# Mutating a minibinder against a DnaB-like helicase domain protein

The target was the DnaB-like helicase N-terminal domain-containing protein from Microbacterium sp.

Target sequence: MSIADISEERLGGPRTPERTPPHDMLAEQSALGGMLLSGDAVADVIETLRGTDFYVPKHELIFEAILNLYSHGEPTDVVAVTDELIKTGELRRAGGADYLHSLTSIVPTAANAAYYASIVNERALLRRLVEA

Starting binder: SEEERRADRFIDVMYEGALRRRDPEAIRNFRRQFRRFIRRKERRYGRGFGRRQRRKVRRYIRELLRLLRQ

Computed backbone of the complex, before any changes:
């Protein structure tokens, strides 16, 4: 164990070998997938999450597109979100239409979106603590 | 309570969206989505849960209507 390893531990950095910030890719995907399947899931997720809680940049883009549509009374399914991202010029950076479709396949239902949102929020809080 | 804080966050997000659009449809959507949201919460936590939240939304709706007339 080197002095550099000890110093990183004291500064509260991630303890993984890659030293990546805390996150959960599957929880982020599952929360977004639920939102694409159900407007009630959108309501459940936005009780807890903000776009900046997502670790993965394309997930923040997708979340903000969903939120914009929802707040304007528009549909929030994959087709509507794809169109919104086209209009804002962000579709490629969000992973393209194929990625959006894949998100709906990760979860069997929208029923657990709040659960996954709580995991995303917990990881975001941990990230903020270690970045301070 | 934490559930009231979460409901307040939902309300604030919806208000911000309606404020940006500033048209009658945005106000109708805000009312509709809030009613759906708060009825689900009242079933879970009891009829008294939504009292403060309903007052907050009424204040927000009055402000949105005022801005729309300008």
């Amino acid at each position: 164990m080197s002095i550099a390893d000890i110093s990183e531990e004291r500064l509260g950095g991630p303890r993984t070998p890659e030293r990546t910030p805390p996150h959960d890719m599957l929880a982020e995907q599952s929360a977004l997938g639920g939102m694409l399947l159900s407007g009630d899931a959108v309501a459940d997720v936005i009780e807890t999450l903000r776009g900046t809680d997502f670790y993965v940049p394309k997930h923040e883009l997708i979340f903000e597109a969903i939120l914009n549509l929802y707040s304007h009374g528009e549909p929030t399914d994959v087709v509507a979100v794809t169109d919104e991202l086209i209009k804002t010029g962000e579709l490629r950076r969000a992973g393209g239409a194929d990625y959006l479709h894949s998100l709906t396949s990760i979860v069997p239902t929208a029923a657990n979106a709040a659960y996954y949102a709580s995991i995303v929020n917990e990881r975001a809080l941990l990230r903020r603590l270690v970045e301070a | 309570s934490e559930e009231e804080r979460r409901a307040d966050r939902f309300i604030d997000v919806m208000y911000e969206g309606a404020l940006r659009r500033r048209d009658p449809e945005a106000i109708r959507n805000f009312r509709r989505q809030f009613r759906r949201f708060i009825r689900r919460k009242e079933r879970r936590y009891g009829r008294g849960f939504g009292r403060r939240q309903r007052r907050k939304v009424r204040r927000y709706i009055r402000e949105l209507l005022r801005l729309l007339r300008q």

All structures and binding effects described here were predicted by computation, not measured.

## Round 1: isoleucine in place of Val13

Val13, in the binder's first helix, rested against the target's Leu67. With isoleucine, predicted affinity fell. The new side chain also reached target Ile46, but binder Asn29 lost a hydrogen bond to the backbone of target Tyr70. The extra bulk may have nudged the binder out of position.

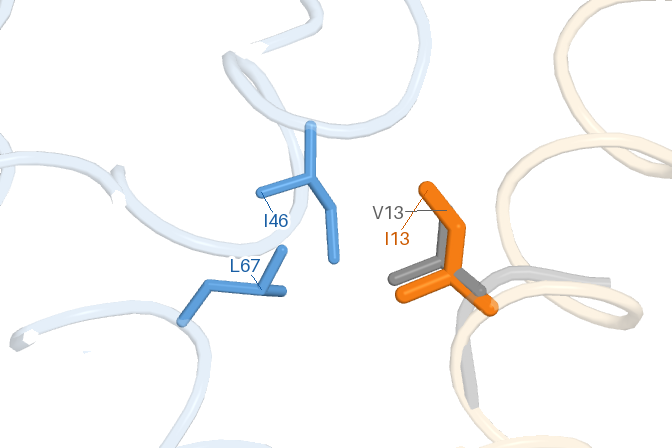
Isoleucine (orange) in place of Val13 (gray), with target Ile46 and Leu67 in blue. Here and below, any dashes link polar atoms that lie close in one sampled model; the text goes by what most predictions agree on, which may be fewer bonds.

## Round 2: methionine in place of Arg40

In the binder's second helix, Arg40 touched target Asp40 and formed a salt bridge with Asp44. Methionine scored far below the starting design. The binder docked differently, with Met40 against target Ala80 and Asp83, suggesting that positive charge near Asp44 had helped orient it.

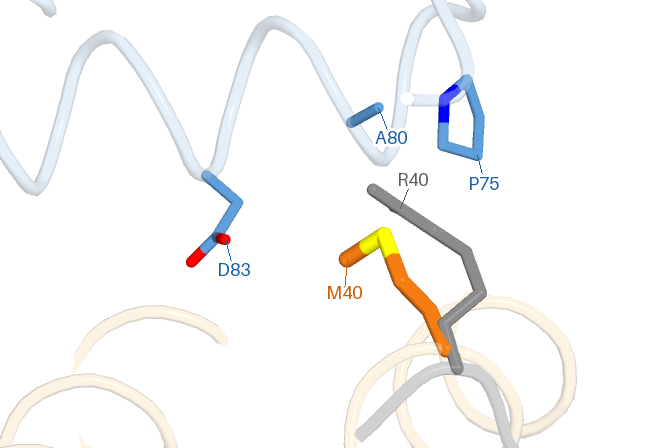
Methionine in place of Arg40 near target Pro75, Ala80 and Asp83, with the old binder overlaid on the new placement.

## Round 3: methionine in place of Val13

This mutation put a long, flexible side chain where valine met target Leu67. Predicted affinity fell sharply. No reliable binding arrangement emerged, perhaps because the site had little spare room.

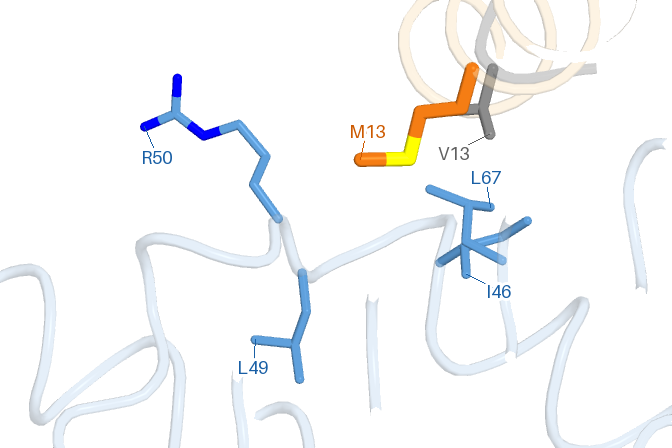
Methionine in place of Val13, with target Ile46, Leu49, Arg50 and Leu67.

## Round 4: tyrosine in place of Arg36

Binder Arg36, in the second helix, formed a salt bridge with target Asp40. Tyrosine made a much poorer predicted binder. Its placement became uncertain, plausibly because a neutral ring could not replace the charge pairing.

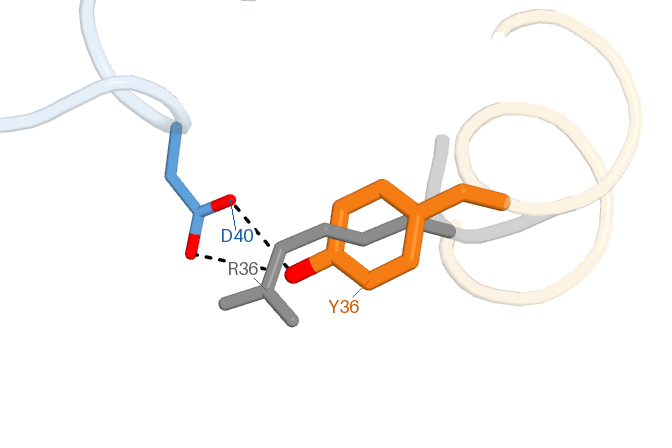
Tyrosine in place of Arg36, with target Asp40.

## Round 5: aspartate in place of Arg36

Aspartate reversed the charge that had paired with target Asp40. The modelled interface deteriorated. Asp36 found no lasting partner, and the hydrogen bonds of binder Asn29 and Gln33 rearranged. The lost salt bridge likely mattered, though the contacts did not explain why aspartate cost less than tyrosine.

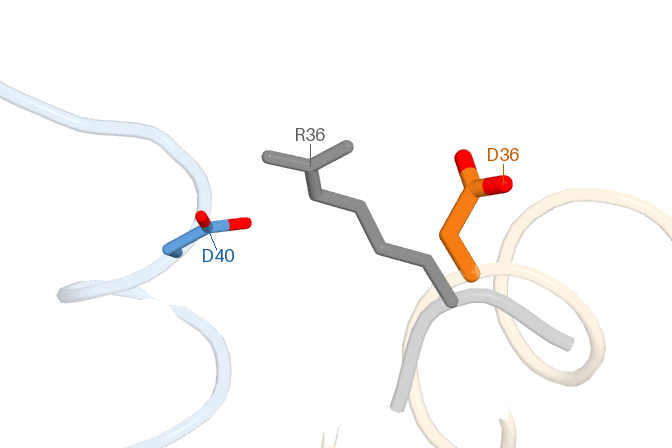
Aspartate in place of Arg36, with target Asp40.

## Round 6: glutamine in place of Lys41

Lys41, farther along the binder's second helix, made a salt bridge with target Glu47. Glutamine was predicted to destabilize the complex greatly. The binder had no well-defined position, suggesting that polarity without charge was insufficient here.

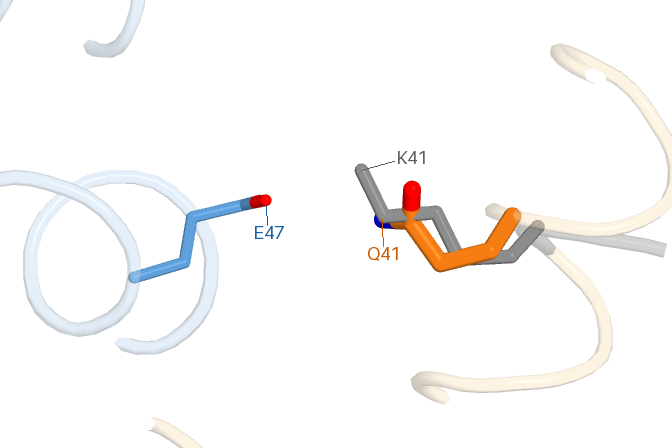
Glutamine in place of Lys41, with target Glu47.

## Round 7: histidine in place of Arg6

Arg6 lay against target Glu47 from the binder's first helix. Histidine scored far below the running best. The docking was unreliable, possibly because a shorter, mostly neutral side chain suited this acidic patch less well.

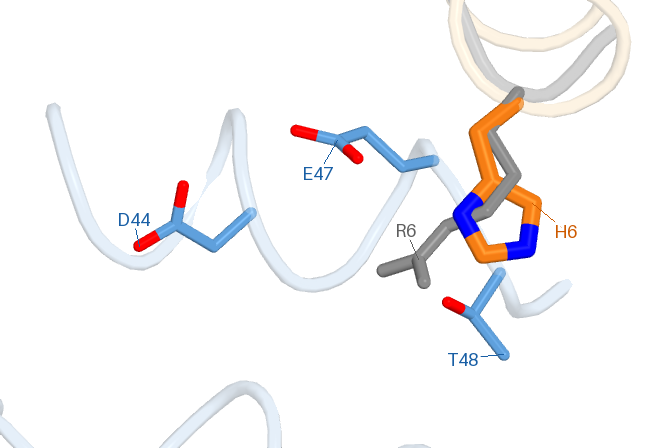
Histidine in place of Arg6, with target Asp44, Glu47 and Thr48.

## Round 8: phenylalanine in place of Gln33

Gln33, in the binder's second helix, both touched and hydrogen-bonded to target Tyr70. With phenylalanine, predicted affinity fell steeply. No trustworthy arrangement was found. The ring could not supply that hydrogen bond and may also have been too bulky.

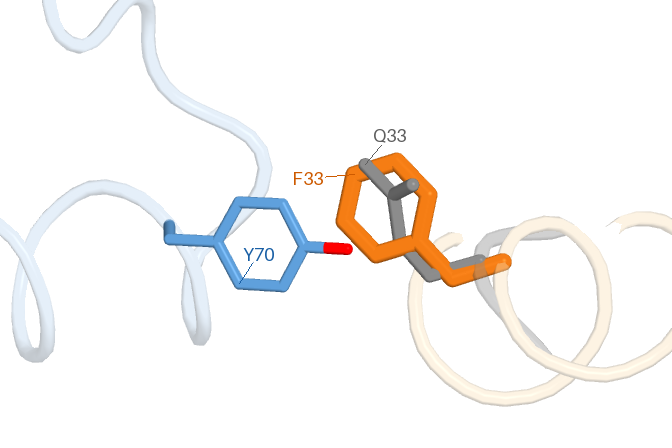
Phenylalanine in place of Gln33 near target Tyr70, with the variant overlaid on the earlier design's placement.

## Round 9: tyrosine in place of Val13

Tyrosine brought an aromatic ring to valine's contact with target Leu67. The modelled interface deteriorated severely. Yet Tyr13 touched target Ile46, Arg50 and Leu67 and hydrogen-bonded to the backbone of Leu49 and Arg50. Those contacts did not explain the loss, but isoleucine, methionine and tyrosine are all larger than valine, which pointed to a size limit.

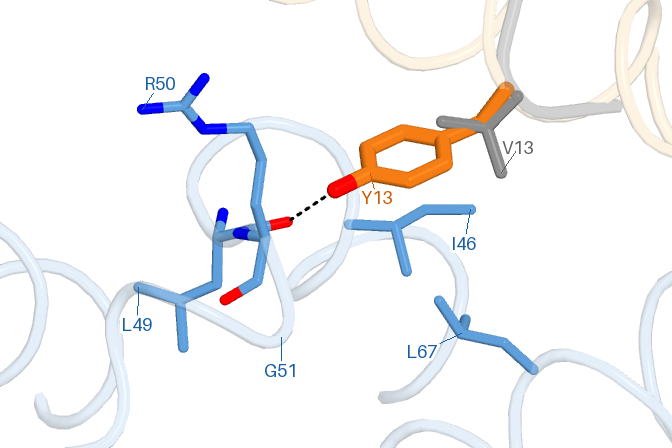
Tyrosine in place of Val13, with target Ile46, Leu49, Arg50 and Leu67.

## Round 10: tyrosine in place of Lys41

Here an aromatic residue replaced the lysine paired with target Glu47. The result was a far poorer predicted binder. It could not be placed reliably, and as with glutamine, the missing positive charge was the likely cause.

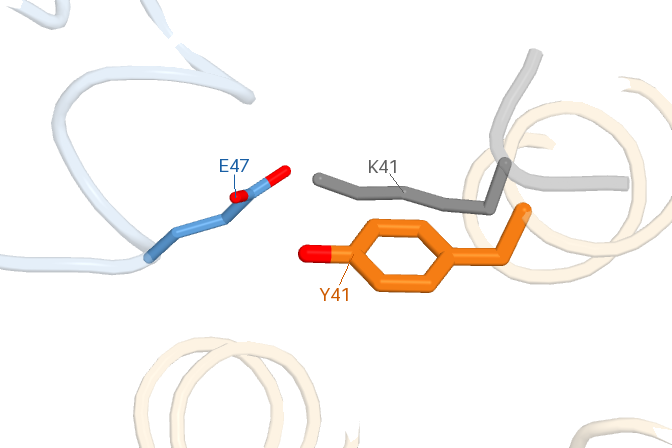
Tyrosine in place of Lys41, with target Glu47.

## Round 11: glutamate in place of Lys41

Glutamate turned the salt-bridge partner of target Glu47 into an acid. This variant scored far below the running best, which was still the starting design. Its binding geometry was unresolved. Repulsion may have contributed, although the neutral replacements suggested that losing lysine was damaging enough.

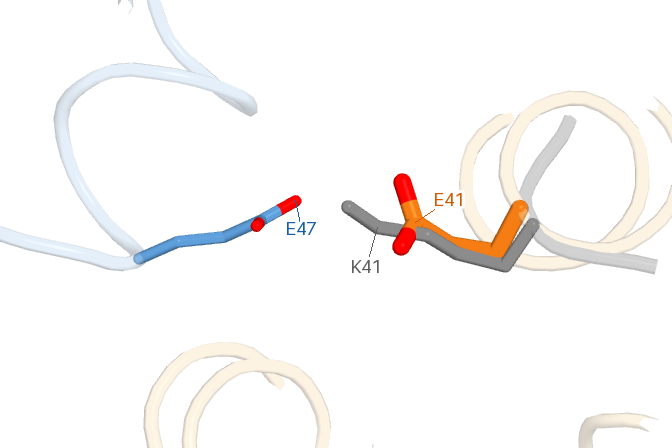
Glutamate in place of Lys41, with target Glu47.

## Round 12: arginine in place of Phe37

Phe37, in the binder's second helix, leaned on target Glu47. With arginine, predicted affinity rose sharply, and the mutation was carried forward in a new running best.

Arg37 lay against target Ala43 and Asp44 and formed salt bridges with Asp44 and Glu47. Meanwhile, binder Arg40 gave up its contacts with target Asp40 and Asp44. A positive group spanning two acids, about one helical turn apart, probably suited this surface much better than a hydrophobic ring.

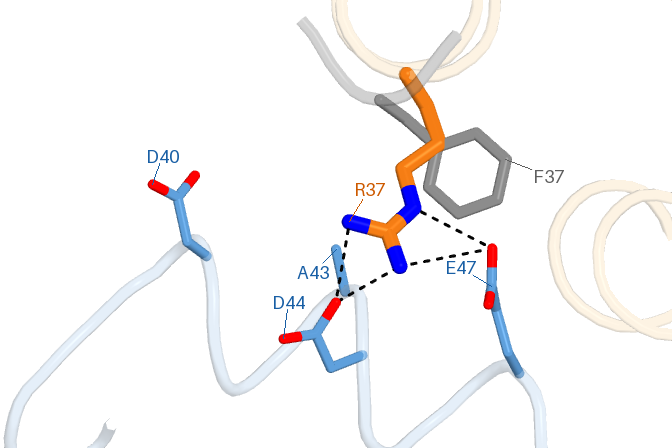
Arginine in place of Phe37, with target Asp40, Ala43, Asp44 and Glu47.

## Round 13: methionine in place of Gln33

In the Arg37 design, methionine replaced the glutamine hydrogen-bonded to target Tyr70. The mutation was predicted to destabilize the complex. Met33 still touched Tyr70 but made no hydrogen bond, and binder Asn29 lost its own bond to that residue's backbone. Together with the phenylalanine result, this suggested that Tyr70 favored a polar partner here.

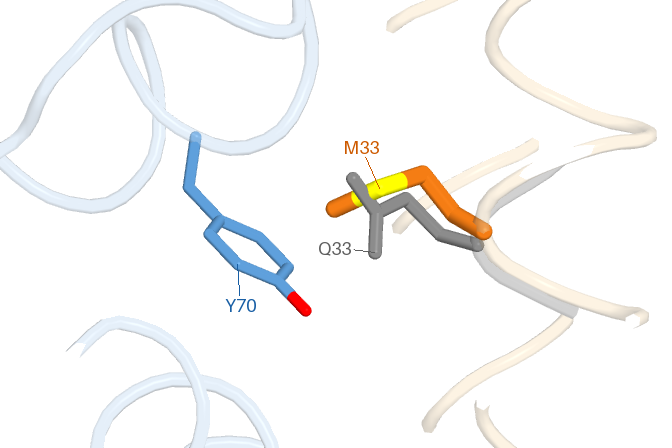
Methionine in place of Gln33, with target Tyr70.

## Round 14: leucine in place of Met14

Met14, in the binder's first helix, sat against target Tyr70. Leucine scored below the running best. It kept that contact, while binder Asn29 lost touch with target His72. The branched side chain may have fitted less comfortably than flexible methionine.

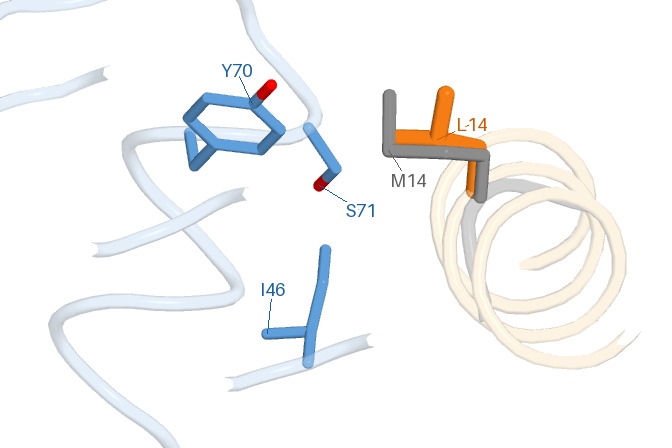
Leucine in place of Met14, with target Ile46, Tyr70 and Ser71.

## Round 15: asparagine in place of Glu16

Glu16 formed a salt bridge from the binder's first helix to target Arg50. Asparagine left predicted affinity about the same and was not kept. Asn16 made no persistent contact with the target, so this salt bridge apparently contributed little.

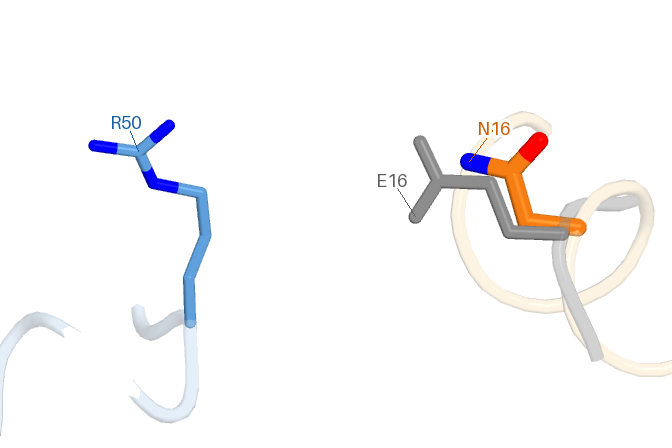
Asparagine in place of Glu16, with target Arg50.

## Round 16: proline in place of Ala26

Ala26, early in the binder's second helix, only grazed target Ser71. Proline scored roughly level with the running best, so alanine stayed. Pro26 touched target His72 without evident benefit. Helices often tolerate proline in their first turn, which may explain the lack of a penalty.

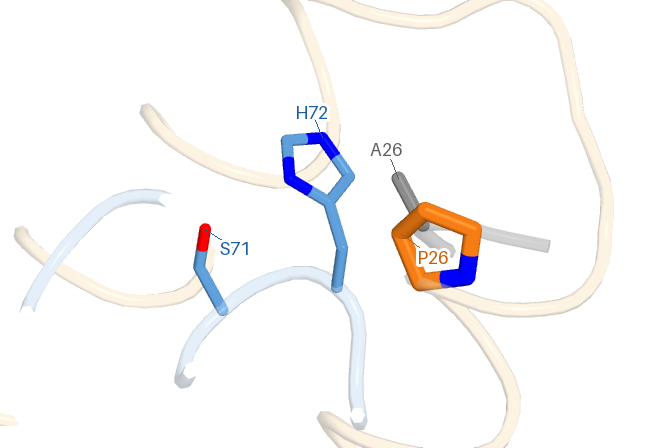
Proline in place of Ala26, with target Ser71 and His72.

## Round 17: glutamine in place of Arg9

Arg9, in the binder's first helix, rested on target Glu47. With glutamine, the modelled interface improved, and the mutation was kept.

Gln9 hydrogen-bonded to the backbone of target Ile46, Thr48 and Leu49 while touching Glu47 and Thr48. Binder Arg21 gained a salt bridge with target Glu74, and binder Arg37 shifted its packing from target Asp44 to Glu47. The shorter amide, able to donate and accept hydrogen bonds, probably matched the backbone exposed where the target's helix ended.

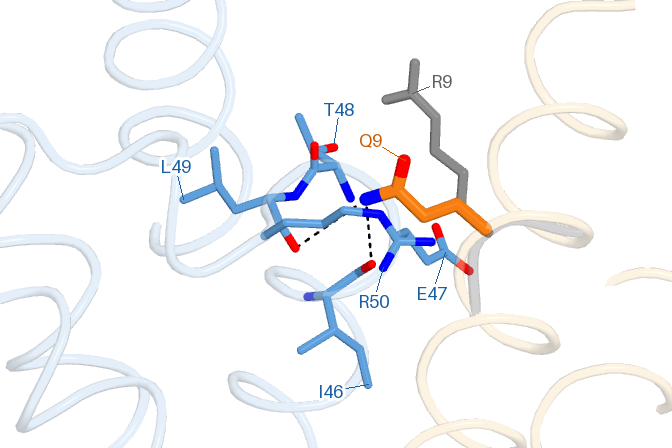
Glutamine in place of Arg9, with target Ile46, Glu47, Thr48 and Leu49.

## The design with Gln9 and Arg37

The best design overall carried arginine in place of Phe37 and glutamine in place of Arg9. It was a far better predicted binder than the start, and its interface was modelled with confidence.

Final binder: SEEERRADQFIDVMYEGALRRRDPEAIRNFRRQFRRRIRRKERRYGRGFGRRQRRKVRRYIRELLRLLRQ

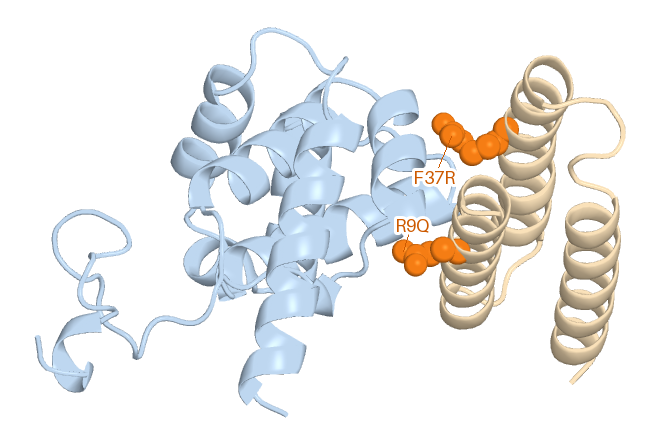
The final complex, with the target pale blue, the binder pale orange, and binder Gln9 and Arg37 as orange spheres.

## What this target wants from a binder

Above all, the predictions favored positive side chains facing the target's acidic stripe of Asp40, Asp44 and Glu47. Binder Arg36, Arg37 and Lys41 supplied the salt bridges, with Arg6 alongside. Where that target helix ended, they preferred glutamine at binder position 9, hydrogen-bonding to the backbone.

Beside the stripe, binder Phe10, Val13 and Met14 covered a patch including target Ala43, Ile46, Leu67 and Tyr70. The predictions favored small valine at 13, flexible methionine at 14, and a hydrogen-bonding glutamine at 33 facing Tyr70. Binder Phe10, Arg21 and Asn29 also made contacts, but were never mutated, so their importance remained untested.

The changes to avoid, by these predictions, were enlarging binder position 13, making 33 hydrophobic, and removing positive charge at 6, 36 or 41. Replacing Arg40 was also costly, though that was tested only before Arg37 took over its salt bridge. Binder positions 16 and 26 each tolerated the one substitution tried.